The target is an AAA+ ATPase domain-containing protein from Bacilli.

Target sequence: MEYIFLSGIHGVGKSTLVTKLRKEIEIKSFSVSDLIRRAGNNINTTAKNVSGISRNQELWKNELNKIEQDGCILLLDGHFCLLDSNSNITMLPFSTFEGTNMLKIILMQNKPQVIRERLLKRDNNEYSIELLEEFQNSEIRQTIKYSEQRNIELFIYDETEPFQELINFVRS

Starting minibinder sequence: QSSYDYYAPELQKIVKKANKKQLKRSIKRISKMKNAPKEEINKALETLAKRMKKQGFSIEDLEEELKKLDSSGERYETVKRLVQ

Modelled complex:
Amino acid sequence: MEYIFLSGIHGVGKSTLVTKLRKEIEIKSFSVSDLIRRAGNNINTTAKNVSGISRNQELWKNELNKIEQDGCILLLDGHFCLLDSNSNITMLPFSTFEGTNMLKIILMQNKPQVIRERLLKRDNNEYSIELLEEFQNSEIRQTIKYSEQRNIELFIYDETEPFQELINFVRS
Amino acid sequence: QSSYDYYAPELQKIVKKANKKQLKRSIKRISKMKNAPKEEINKALETLAKRMKKQGFSIEDLEEELKKLDSSGERYETVKRLVQ
């Protein structure tokens, strides 16, 4: 299953970007979290308690392969880095995406001030600008590293880039 | 350099390299616009020049690619005029 990966930290504006893209292009969009949820991740299984992260990685790939594309471009919303409840940044291993067919990457970024305002407004969570800078820099670093290591085309997008250039990238 | 001041120092060069690759792709796409209206081509050239200025690229940085925009050199001269 070929897909375009939309990378970017929480609060960067990915859902708004997907809405804009769907006005111009036939797109089916899912998040990795949604695919894990659709796989029916059962809290009662013993295997989940021992290696839940590994199990979730395989389950979402199985759900991805069940999607009927119907002539649509498949867009997968995700990230390479996680921010935990202690404000520690954890990097997903690149093996997370092994066995998938990632065709292209869109890296969405924004000014930390804009991200902070969105997170406060939508989630009532207050983050420091410094933490958001570090988190976004980590996501950017990992996205570019993955793109280079796997020779996957990358488009870095923010709201100041002409939207038509993103459309051209998606359709190429 | 102000376009890159928000990135960690070790990222600035990497991001600029990625932006250059995106600009090269745009140049190649424009070079293939054979039957498009002149206004559409001119808008694409204006967008290219604006992106080059914002992302900190000179004509020299992309000279080889820019010369391939068309055989006559008219598109190259248009971008050159817009970037300065």

All structures and outcomes described here are computed predictions, and none has been measured in an experiment.

## Design 1: R29A

The substitution R29A, in the binder's first helix, decreased predicted affinity. The arginine had formed a salt bridge with target E165 and rested against target N168, whereas the short alanine kept no stable contact. Losing these interactions with little in return probably explained the drop. The starting sequence remained the template, the best design so far and the basis for the next.

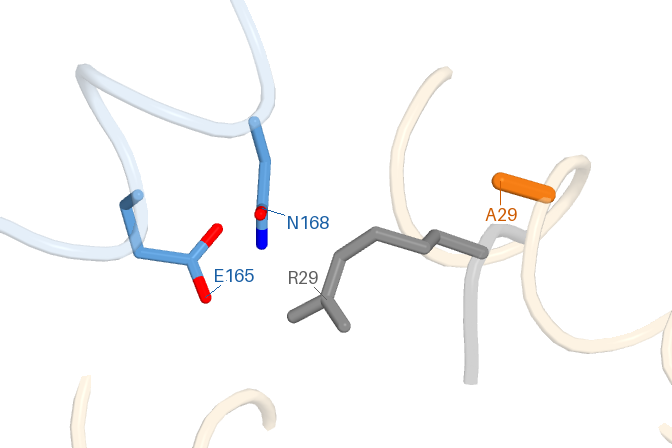
R29A beside target E165 and N168, with the old side chain in gray, the new one in orange and target residues in blue. In every panel, a dashed line is a polar contact in that particular model; only those that persist from model to model count as bonds in the text.

## Design 2: R29L

Predicted affinity also fell with R29L. Leucine offered more nonpolar surface than alanine, but it could not pair with target E165 and found no lasting contact elsewhere. The template kept R29.

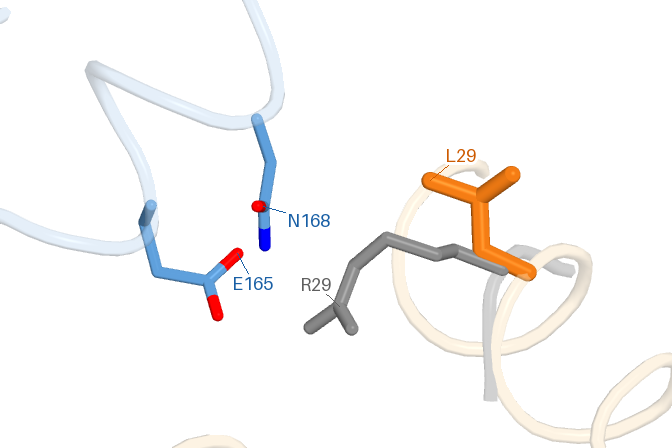
R29L with target E165 and N168.

## Design 3: L11W

L11W, in the first helix, lowered predicted affinity and was dropped. Tryptophan lay against target N137 and R141, as leucine had, but neighbouring binder E10 lost its salt bridge to R141. The bulky ring may have disturbed that pairing.

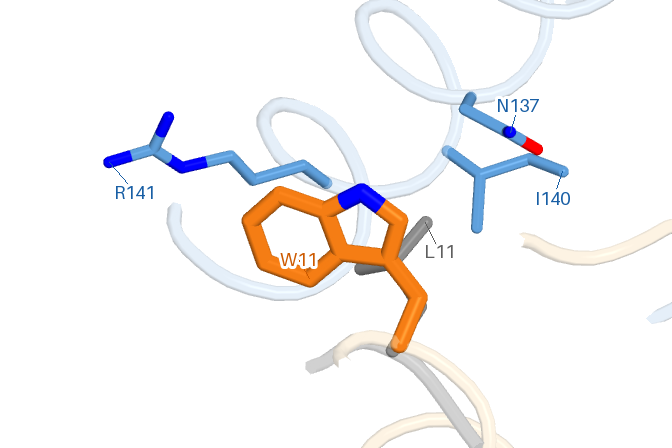
L11W with target N137, I140 and R141.

## Design 4: R29K

With R29K, predicted affinity decreased, so the template stood. Lysine kept the positive charge yet lost the bridge to target E165 and only grazed target N168. Binder R25 and Q55 lost contacts too. Charge alone seemed unable to replace arginine's longer reach and branched hydrogen-bonding tip.

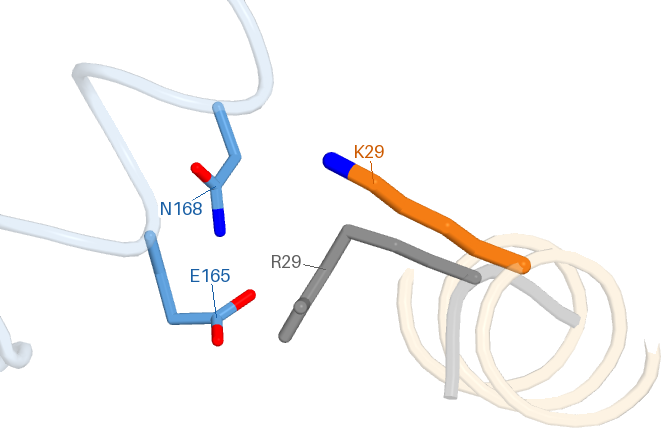
R29K with target E165 and N168.

## Design 5: R51H

In the second helix, R51H reduced predicted affinity and was not kept. Arginine had bridged to target E161 and E165. Histidine, shorter and mostly neutral, instead hydrogen-bonded to E161 and touched target P162, while binder R25 lost its bridge to target E153. The acidic patch apparently suited a long, positive side chain here.

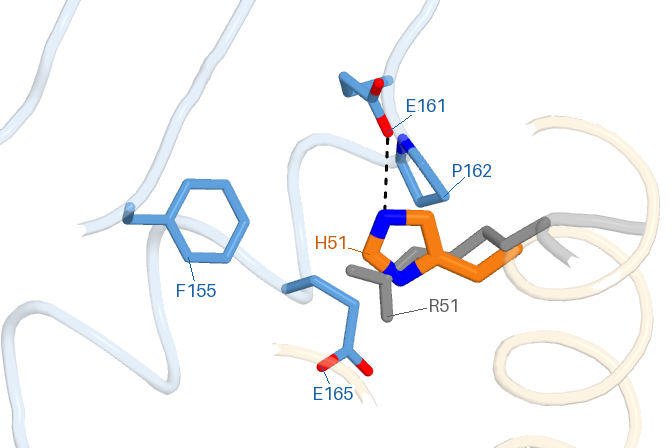
R51H with target F155, E161, P162 and E165.

## Design 6: L11V

L11V increased predicted affinity and entered the template. Leucine had touched target N137 and R141, while valine settled against N137 and I140. The backbone of binder A8 gained a hydrogen bond to target N137, binder Y6 gained one to target Q109, and binder V15 met target I156, although binder Q22 and R25 gave up some contact. The smaller side chain may have let this end of the helix sit closer.

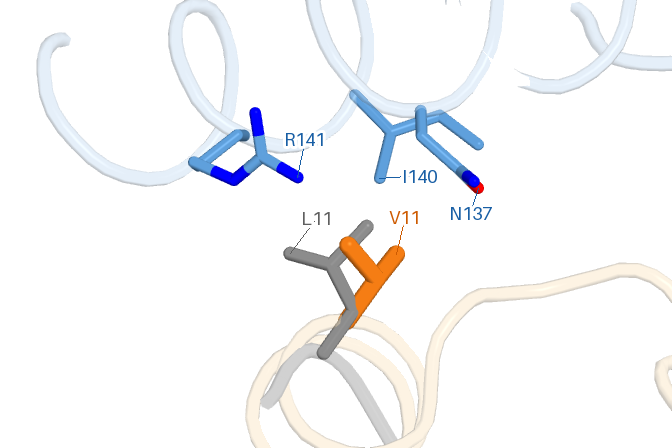
L11V with target N137, I140 and R141.

## Design 7: R29M

A large decrease in predicted affinity followed R29M, and the template was retained. Methionine, long but uncharged, replaced neither the bridge to target E165 nor the contact with target N168. The contacts did not explain why this cost so much.

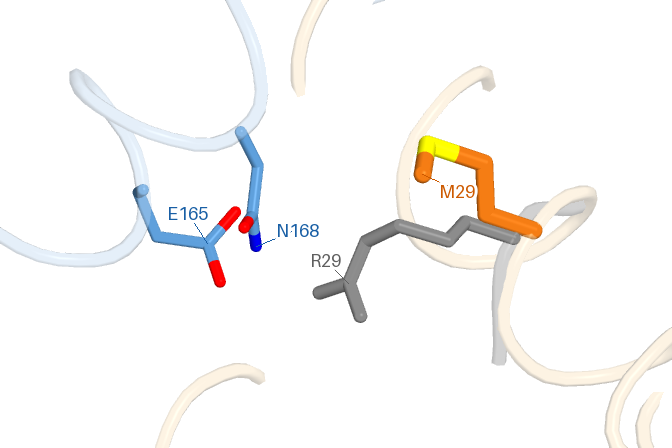
R29M with target E165 and N168.

## Design 8: E10D

Predicted affinity rose with E10D, in the first helix, and the substitution was carried forward. Both acids formed a salt bridge with target R141, so the contacts gave no clear reason. The shorter aspartate might have sacrificed less flexibility in making it.

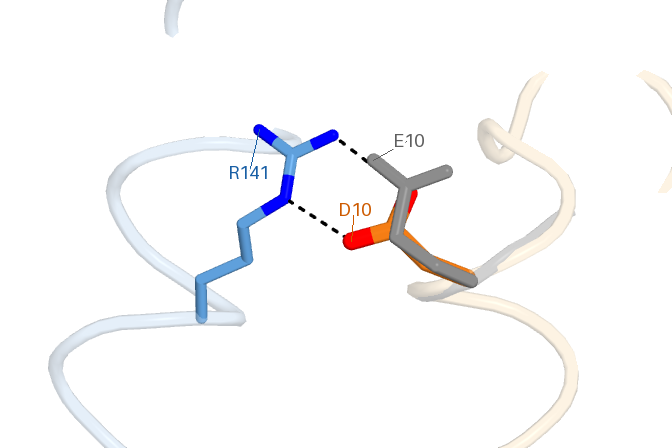
E10D with target R141.

## Design 9: V11L

Restoring leucine through V11L decreased predicted affinity. In this template both side chains touched target N137, I140 and R141, but leucine cost the hydrogen bonds from binder Y6 and A8, along with the contact between binder I14 and target R141. This supported the idea that extra bulk held neighbouring residues off the target. Valine stayed.

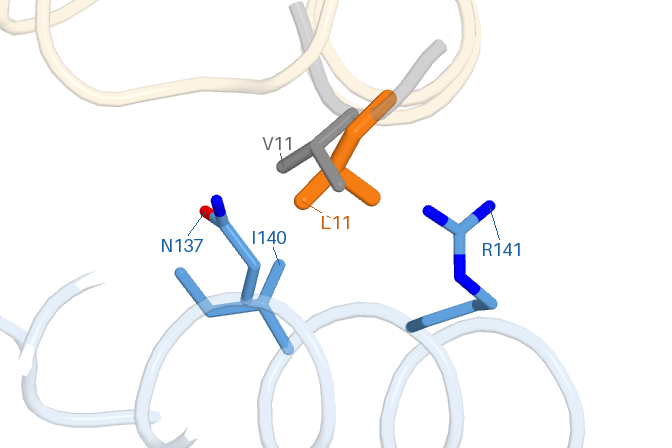
V11L with target N137, I140 and R141.

## Design 10: K54N

K54N, in the second helix, left predicted affinity essentially unchanged. Lysine had made salt bridges with target D158 and E161 and a hydrogen bond with target T160, while asparagine merely brushed T160 and E161. Those interactions may have added little, as often happens when water competes for charged groups. The template kept K54.

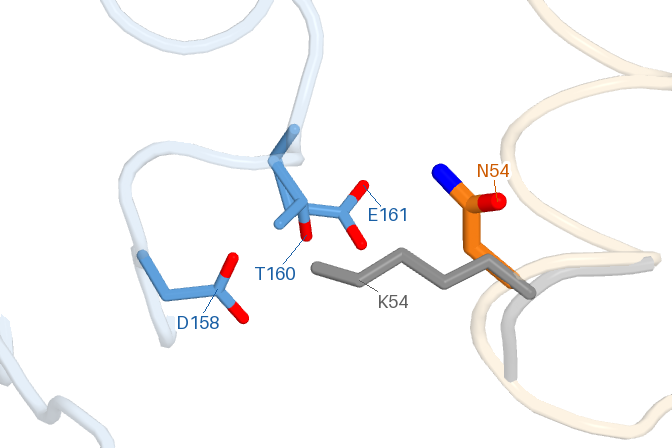
K54N with target D158, T160 and E161.

## Design 11: Y7L and K50F

Together, Y7L and K50F increased predicted affinity, and both joined the template. In the loop before the first helix, L7 preserved tyrosine's contact with target I140 but lost its hydrogen bond and contact with target Q109. Binder Y6 also lost its bond to Q109. In the second helix, where K50 had no stable partner, F50 lay against target P162. Aromatic rings often sit well on proline, but neither substitution was tried alone, so the credit could not be assigned.

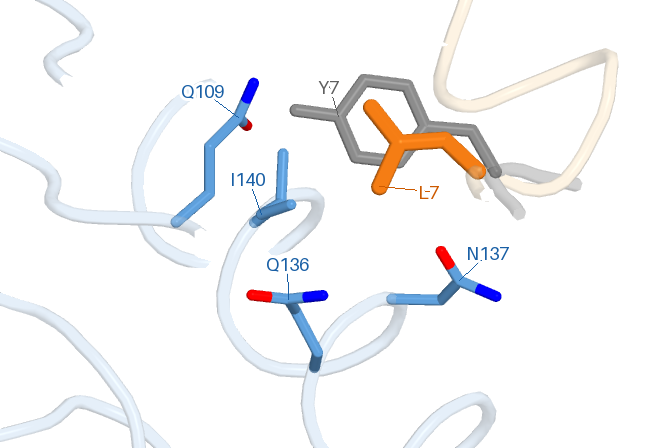
Y7L with target Q109, Q136, N137 and I140.

## Design 12: V11L

On the updated template, V11L again lowered predicted affinity and was set aside. Leucine touched the same target residues as valine, but binder L7 left target I140, and the hydrogen bonds from binder Y4 to target D158 and from binder A8 to target N137 disappeared. The cost seemed to fall on the adjoining loop.

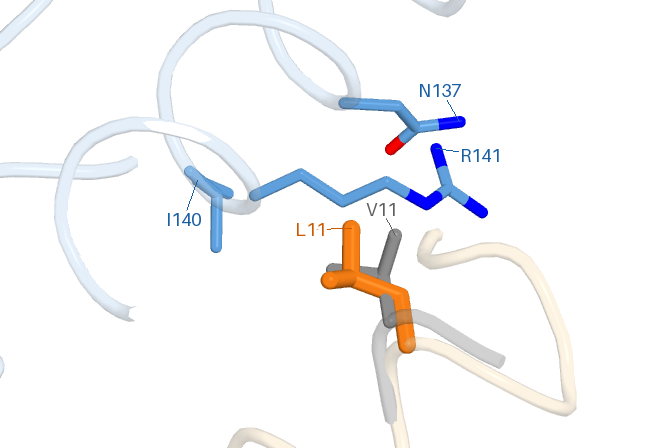
V11L with target N137, I140 and R141.

## Design 13: V11W

Predicted affinity dropped sharply with V11W. Of valine's target partners, tryptophan retained only R141. Binder Y4, Y6 and L7 lost contact with target D158, N110 and I140 respectively, although Y6 regained its bond to target Q109. The ring was probably too large for the site, and the template kept valine.

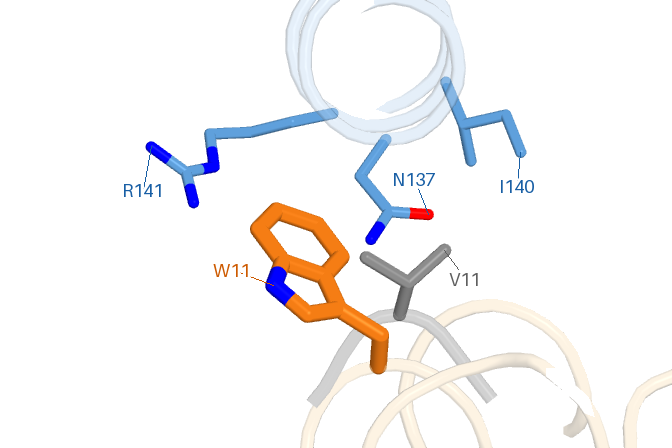
V11W with target N137, I140 and R141.

## Design 14: V11Q and I14N

Combining V11Q with I14N decreased predicted affinity, and neither was kept. Glutamine gained a hydrogen bond to the backbone of target R141 but lost target I140. One helical turn along, asparagine kept isoleucine's contact with target I144 but not with R141. Binder Y4 also lost its bond to target D158. Reduced nonpolar contact was a plausible cause, though the two effects could not be separated.

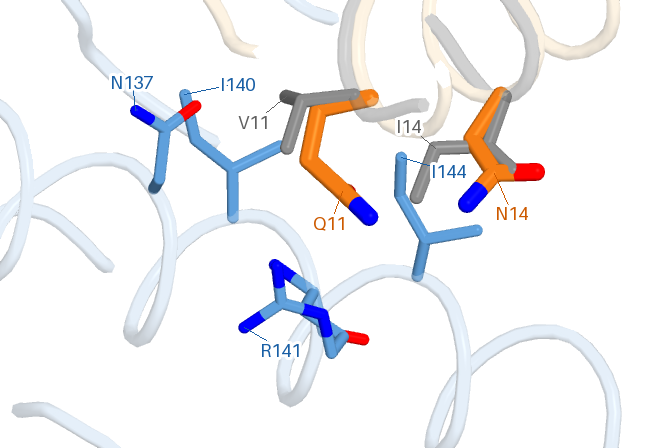
V11Q and I14N with target N137, I140, R141 and I144.

## Design 15: R25K and K54H

Predicted affinity held about level with R25K and K54H, leaving the template as it was. In the first helix, K25 preserved the salt bridge to target E153. H54 gave up lysine's bridges but hydrogen-bonded to target D158 and T160. At target E161, binder R51 lost its bridge while binder Y4 gained a hydrogen bond, so gains and losses may have balanced.

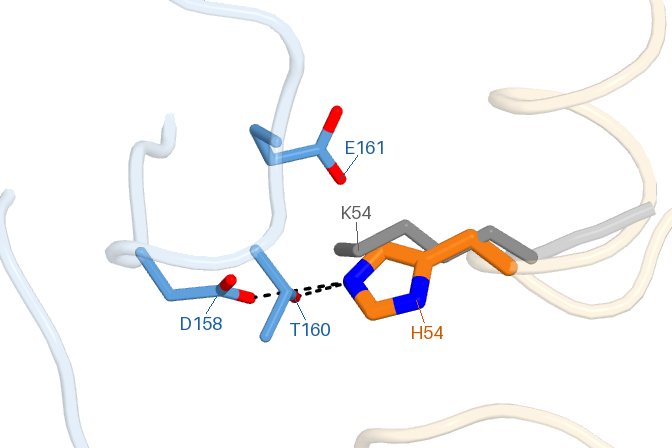
K54H with target D158, T160 and E161.

## Design 16: K54R

K54R made no appreciable difference to predicted affinity and was not adopted. Arginine reproduced lysine's bridges to target D158 and E161 and its hydrogen bond to target T160, consistent with a tolerant position.

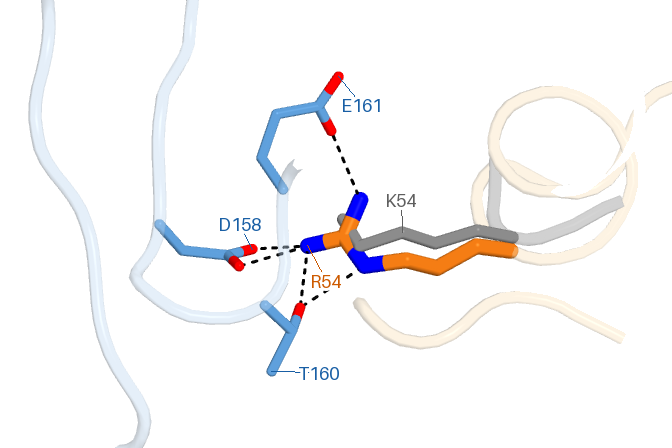
K54R with target D158, T160 and E161.

## Design 17: R29D and K54Y

With R29D and K54Y, predicted affinity stayed about the same, as did the choice of template. Aspartate lost the bridge to target E165. Tyrosine traded lysine's bridges for a hydrogen bond to target D158 and contact along target D158, T160 and E161, and binder Y4 gained a bond to E161. Since every lone replacement of binder R29 had been costly, Y54 may have compensated, but no design isolated it.

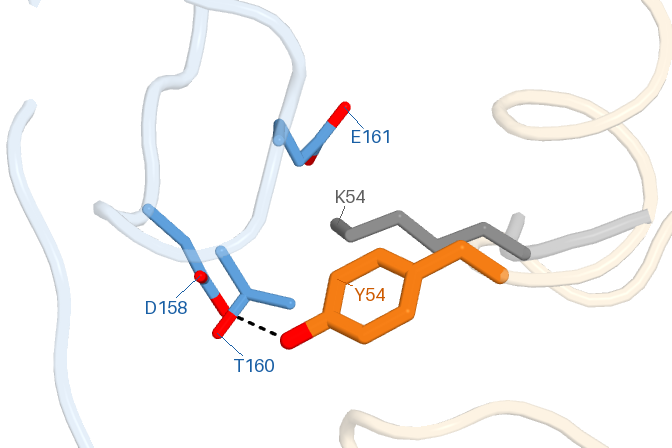
K54Y with target D158, T160 and E161.

## Design 18: I14D

I14D had little effect on predicted affinity, and the template kept isoleucine. Aspartate still touched target I144 but lost the contact with target R141, forming no salt bridge despite their opposite charges. This tolerance of a polar residue hinted that V11Q had been the costlier part of design 14.

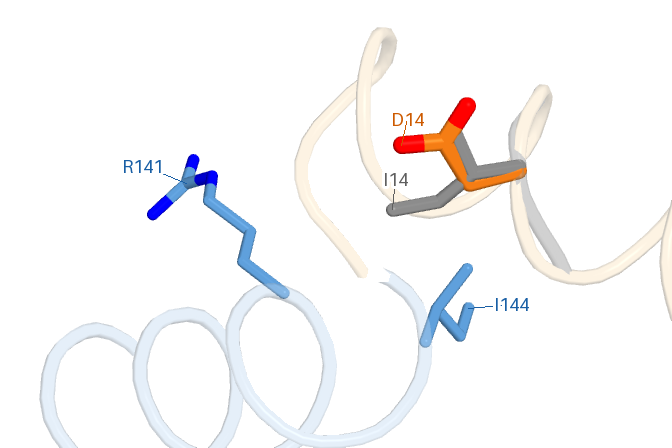
I14D with target R141 and I144.

## The final design

The best overall was design 11, carrying Y7L, E10D, L11V and K50F. Its predicted affinity was far higher than that of the start, and its interface was modelled with confidence.

Final sequence: QSSYDYLAPDVQKIVKKANKKQLKRSIKRISKMKNAPKEEINKALETLAFRMKKQGFSIEDLEEELKKLDSSGERYETVKRLVQ

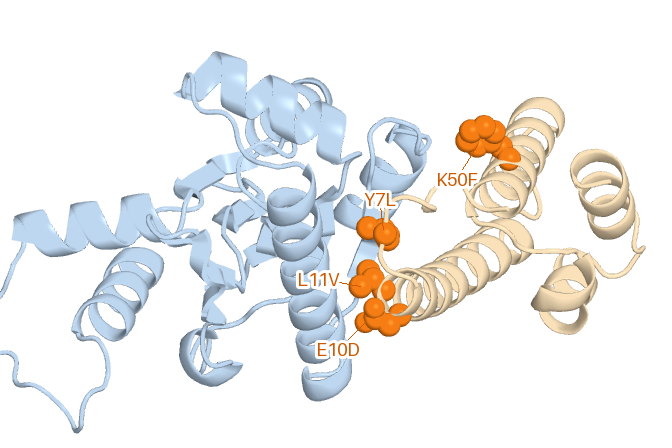
The final complex, with the target in pale blue, the binder in pale orange and side chains that differ from the start as orange spheres.

## What the target wants from a binder

Around target N137, I140 and R141, the predictions favored a compact valine at binder position 11, with aspartate beside it at position 10 to pair with R141. Around target E161 and E165, they favored arginines at binder positions 29 and 51. Binder L7 and F50, offering nonpolar surfaces to target I140 and P162, were favored as a pair.

Binder position 54 tolerated varied side chains despite its salt bridges, and position 14 accepted aspartate, so a visible contact did not always matter to predicted affinity. The predictions argued against side chains larger than valine at position 11, against histidine at position 51, and against replacing R29 on its own, even with lysine.